Shaping a minibinder against a DUF6266 family protein

The binder covers a patch of strands and flanking loops on a DUF6266 family protein from an unclassified Pedobacter, a surface that mixes aromatic, aliphatic and charged side chains.

Target sequence: MNILLSKWTIYSKALVSKGELPPAVAPSISVLPNGVEFTWQMPQDMDYRYRNNRAMLLLYFPQGVDASGVPHAVWELSGARRSDGLDFIALDTNEQGKSFEAYISFISDDRFNVSDSMWVTTE

Starting minibinder, 65 residues: RRYSFSDMEKYAEKDGITYYFLKTDDGLSSALIIKGKEYRLVFYRYSEDPEKFKPLAELTVYLEQ

All structures and binding effects here are predicted by computer, and none is measured at the bench. Each mutant is compared with the parent sequence, the best design up to that point. Residues belong to the binder unless marked as the target's.

Q: What does T18S, in strand 2, do?

A: Predicted binding is essentially unchanged. Neither threonine nor serine makes steady contact with the target, so the missing methyl group probably matters little. The parent sequence stays.

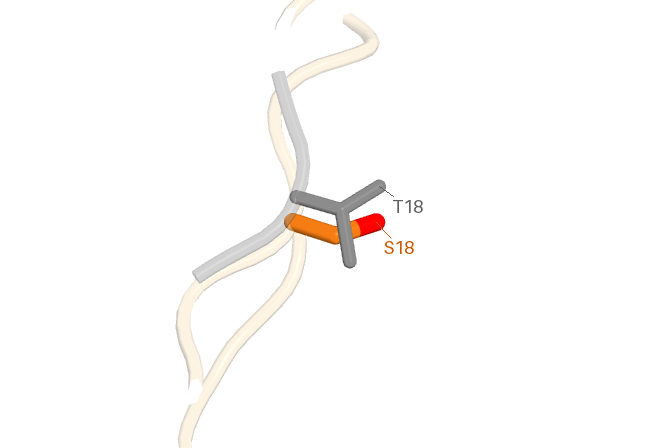
T18S, with no target residue near enough to draw; close-ups show the old side chain in gray, the new in orange and target residues in blue. Throughout, dashed lines are the polar contacts of just the one model drawn; only those that persist from model to model count as bonds in the text.

Q: How does A31L, in strand 3, fare?

A: By the model, this mutant is about as likely to bind, and it is not kept. Neither side chain steadily touches the target. Elsewhere, E58 gains contact with target N2 and T60 with target L4, to no evident benefit.

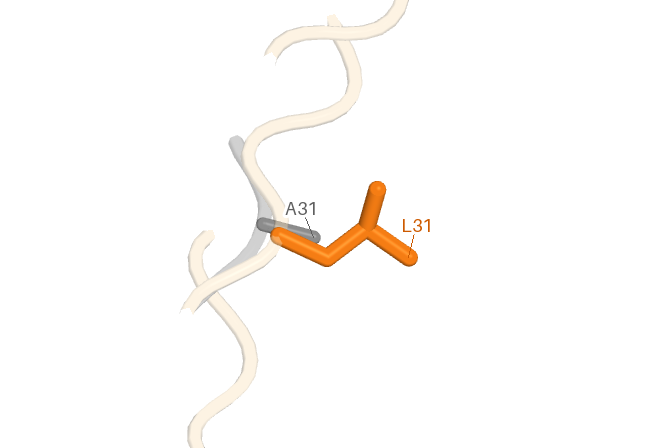
A31L, with no target residue close enough to show.

Q: What happens when R2H, in the N-terminal loop, is paired with F43Y, in strand 4?

A: The pair is predicted to impair binding severely and is dropped. In the parent sequence, R2 lies against target V74, I89 and A90, hydrogen-bonds to that alanine's backbone, and forms salt bridges with target D92 and E95. F43 rests on target L58, W75 and L77. The mutant cannot be placed reliably. Histidine lacks arginine's reach and dependable charge, while tyrosine brings a hydroxyl to a nonpolar patch, so either could be responsible.

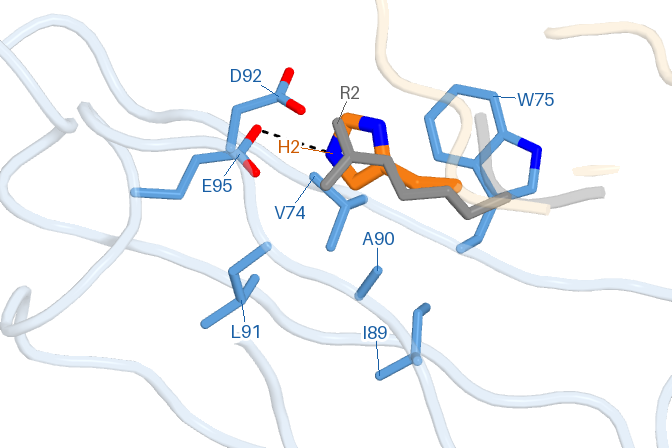
R2H beside target V74, I89, A90, D92 and E95.

Q: What comes of Y62N, in strand 5?

A: The mutant is more likely to bind, by the model, and becomes the parent sequence. Neither the aromatic ring nor the small amide contacts the target steadily, so the contacts do not explain the gain.

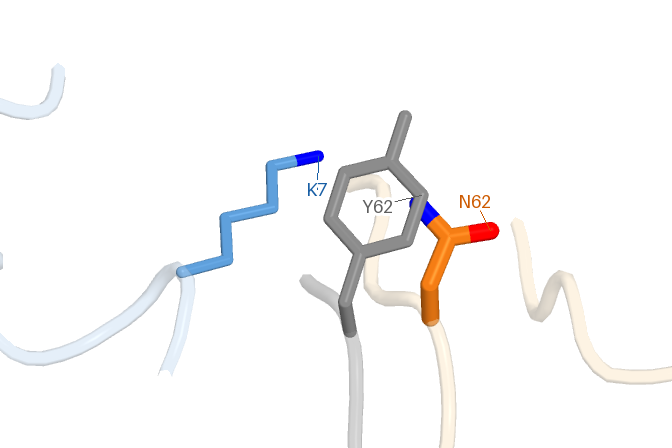
Y62N near target K7.

Q: And V61Y, next door?

A: This substitution is predicted to impair binding, so valine stays. Both side chains press against target Y60, but with tyrosine the binder shifts position, perhaps to accommodate the larger ring.

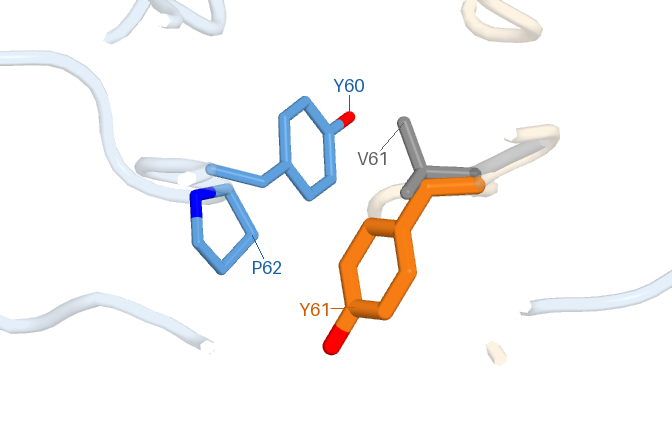
V61Y with target Y60 and P62, the old binder laid onto the new pose.

Q: What is the effect of R45Q, in the loop after strand 4?

A: By the model, binding becomes far less likely, and arginine is retained. R45 lies along target R111 and F112 and hydrogen-bonds to the backbone of the former. Glutamine keeps only the contact with target F112, probably because it is too short for the rest. S30 also loses its hold on target W75, while L59 gains contact with target L58.

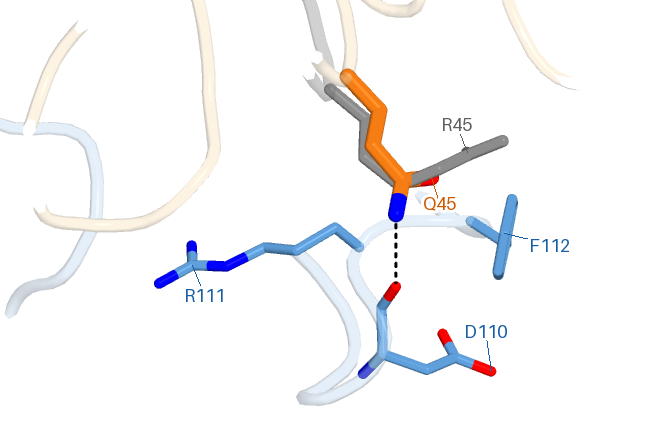
R45Q beside target D110, R111 and F112.

Q: How about Y39L, in strand 4?

A: It is predicted to improve binding and joins the parent sequence. Tyrosine only grazes target V70, and leucine just brushes target P71. A smaller nonpolar residue may suit this edge, though such faint contacts explain little.

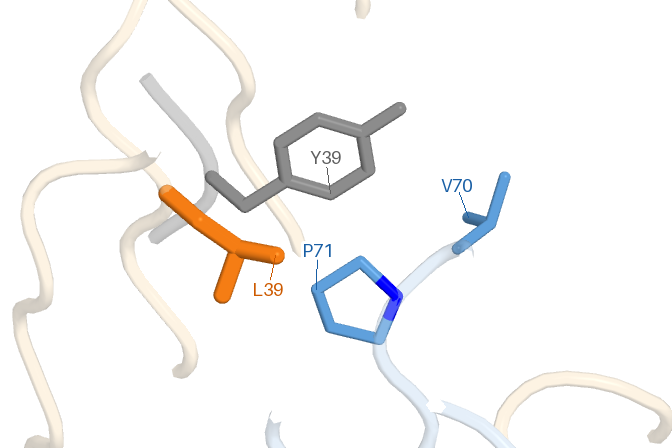
Y39L with target V70 and P71.

Q: What does the loop substitution F53Y do?

A: The model finds no clear difference, and F53 stays. Neither ring has a lasting target contact, so the added hydroxyl appears to have no partner there.

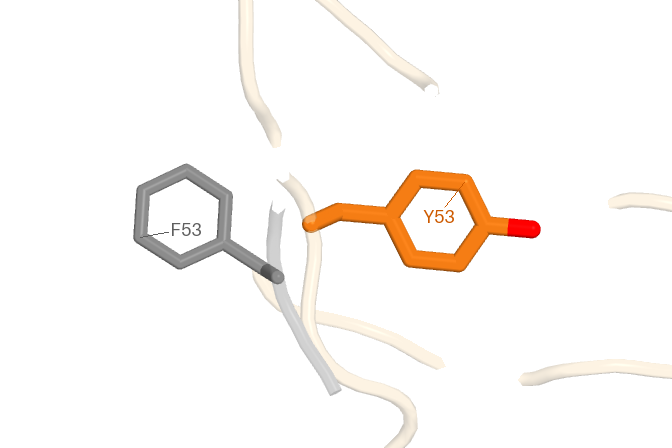
F53Y, with no target residue within drawing range.

Q: What follows from F5K, in the N-terminal loop?

A: This mutant is much less likely to bind, by the model, and is set aside. F5 nestles among target P71, H72, A73 and W75, with a backbone hydrogen bond to target A73. Lysine merely skims target W75, and S4 loses contact with target V74. A new salt bridge from D26 to target R111 does not compensate. A flexible, charged chain seems a poor replacement for the ring's broad nonpolar face.

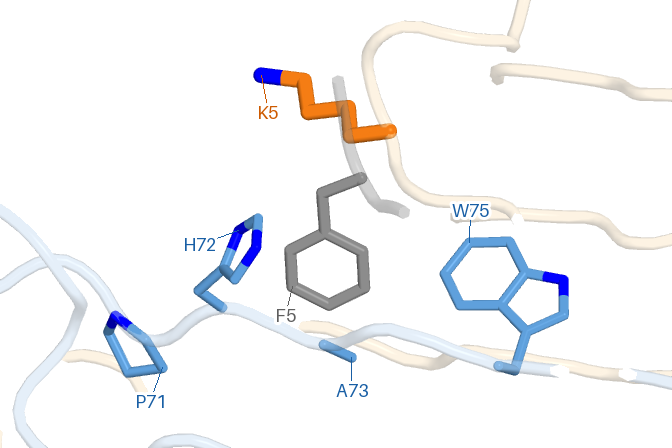
F5K among target P71, H72, A73 and W75.

Q: How does L56T, in strand 5, turn out?

A: It is predicted to impair binding sharply, so leucine remains. Both residues touch target V114, and the contacts alone do not account for the drop. Shorter, more polar threonine may cover this hydrophobic spot less well.

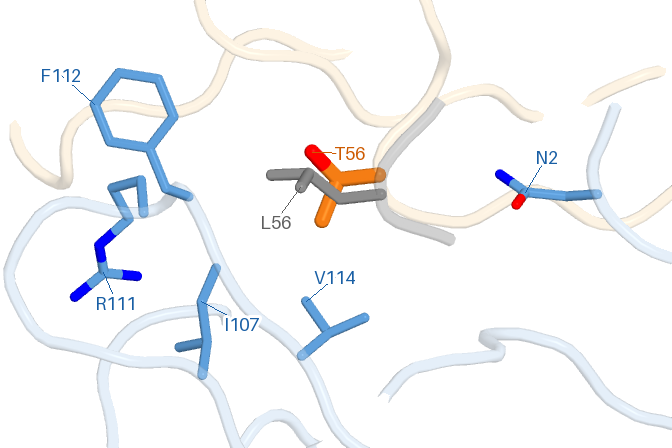
L56T with target I107, F112 and V114.

Q: What about E58M, in the same strand?

A: Predicted binding holds about level, and the substitution is not adopted. Methionine adds a contact with target N2 and preserves the hydrogen bond to target V16, which joins the two backbones and does not use the glutamate side chain.

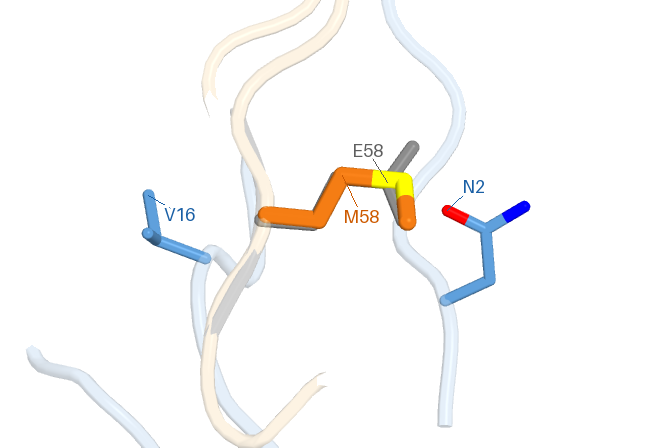
E58M beside target N2 and V16.

Q: What do F43V, in strand 4, and E64F, near the C terminus, do together?

A: They make binding far less likely, by the model, and both are discarded. In the parent sequence, F43 sits on target W75 and L77, while E64 hardly reaches target K7. The mutant has no dependable bound position. Valine may leave a hollow where the ring was, but the two effects cannot be separated.

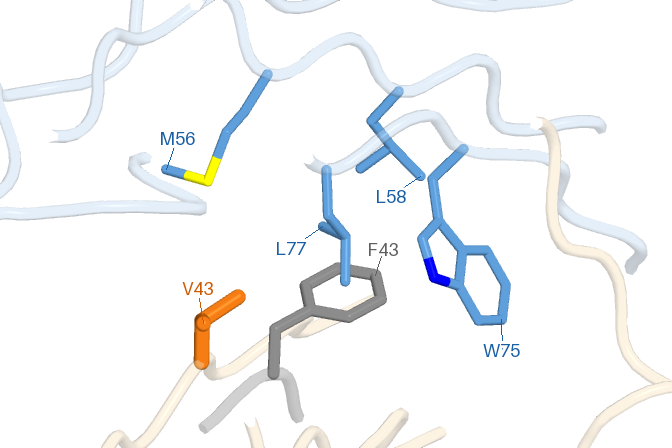
F43V facing target M56, L58, W75 and L77.

Q: What happens with L59V, in strand 5?

A: The model predicts greatly impaired binding, so L59 is kept. Leucine reaches target L58 and Y60, whereas valine meets target V16 instead. Farther off, S4 loses target V74, and F5 loses target P71 and its backbone bond to target A73. Leucine's extra length may help seat the whole binder.

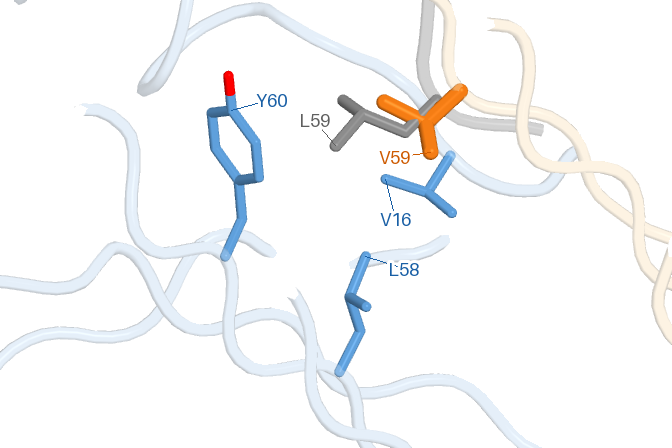
L59V with target V16, L58 and Y60.

Q: How does S30A, in strand 3, fare alongside the loop substitution Y44P?

A: Together they are predicted to improve binding, and both enter the parent sequence. Alanine gives up serine's hydrogen bond to target W75 but still lies against the ring. Position 44 has no steady target contact before or after. L22 now touches target W75, R2 gains a backbone hydrogen bond to target E76, and R45 bonds to the backbone of target F112. Meanwhile D26 loses its bond to target R111, and L28 leaves target L77 and I107. Alanine may suit the nonpolar surroundings and proline may stiffen the loop, but neither can be credited alone.

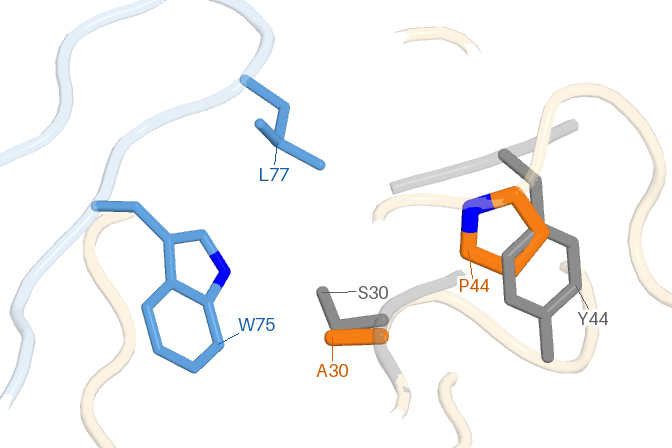
S30A and Y44P with target W75 and L77.

Q: What does A30Y do at that same strand position?

A: Binding is far less likely, by the model, and alanine stays. A30 fits against target W75, whereas the tyrosine mutant finds no reliable placement. Since serine and alanine are both accommodated, the likely problem is bulk.

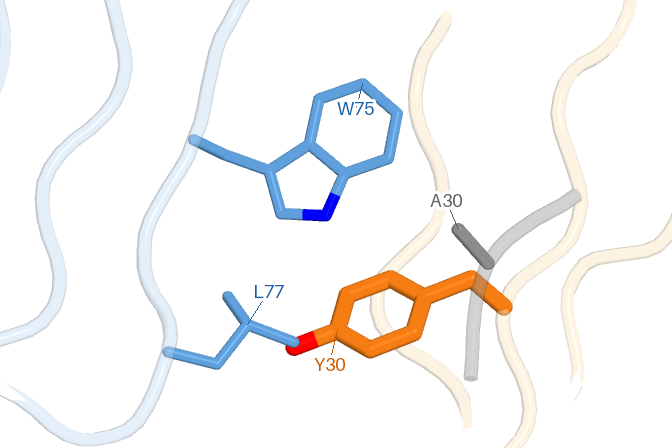
A30Y with target W75 and L77, the mutant laid onto the earlier design's pose.

Q: What is the result of E58L, in strand 5?

A: It is predicted to impair binding heavily and is rejected. The backbone bond to target V16 survives and R45 gains packing against target F112, but A57 loses target V16 and R2 loses its bond to target E76. Methionine is tolerated here, so lost charge is an unlikely cause. Leucine's branched shape may fit less easily.

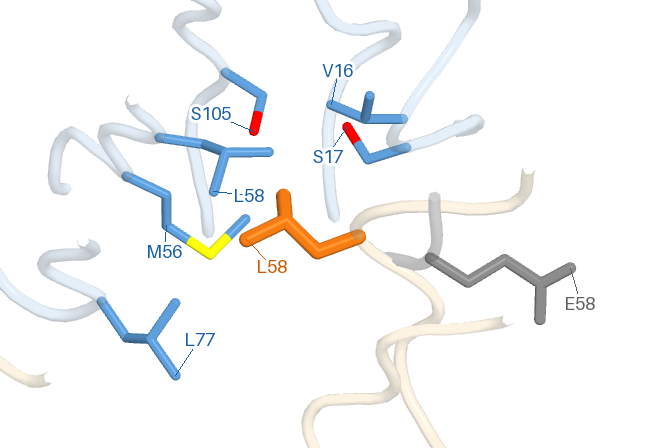
E58L near target V16, S17, M56 and L58.

Q: And I17T, in strand 2?

A: The model rates binding as about equally likely, leaving the parent sequence as it is. Neither residue steadily contacts the target, which may be why the added polarity matters little.

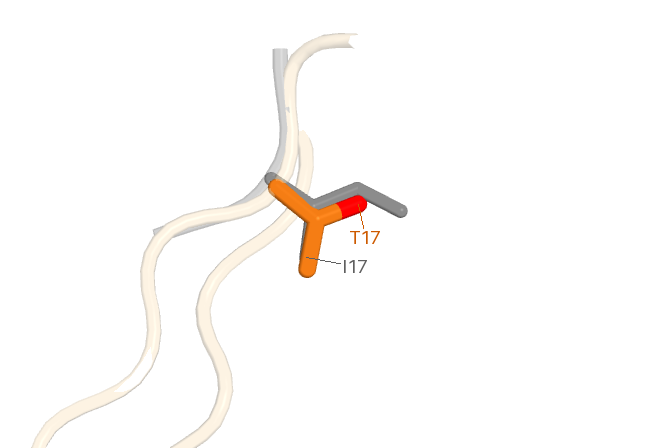
I17T, with no target residue near enough to appear.

The best design carries S30A, Y39L, Y44P and Y62N. By the model, it is far more likely to bind than the starting design, and its interface is predicted with confidence.

Final sequence: RRYSFSDMEKYAEKDGITYYFLKTDDGLSAALIIKGKELRLVFPRYSEDPEKFKPLAELTVNLEQ

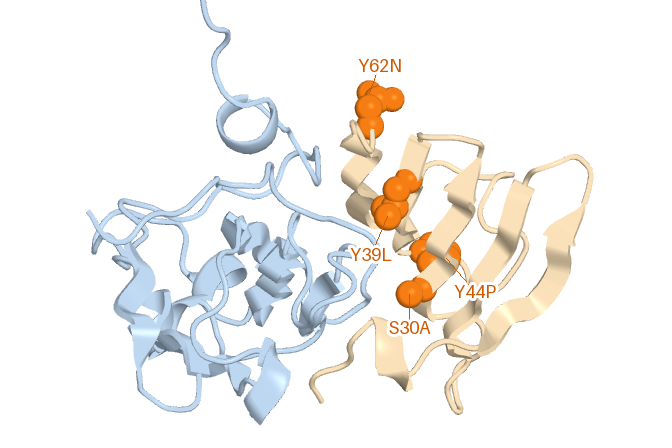
The final complex, with the target pale blue, the binder pale orange and the side chains that differ from the start as orange spheres.

The predictions favor a binder that surrounds target W75 with largely nonpolar side chains: Y3, F5, M8, L22, A30, L41 and F43. They prefer a ring at position 5 and a small residue at 30. Along strand 5, they favor leucine at 56 against target I107 and V114, leucine at 59 against target L58 and Y60, and compact valine at 61. Backbone hydrogen bonds from positions 3, 5 and 58 fasten the edges, with glutamate or methionine suiting 58. Arginine is favored at 45, where it reaches the target backbone. R2, with its salt bridges, and F43 also look worth keeping, though both are changed only in paired mutants. Leucine at 39 and asparagine at 62 are favored for less obvious reasons.

The predictions argue against charge at position 5, bulky rings at 30 and 61, leucine at 58, and shorter side chains at 45, 56 and 59.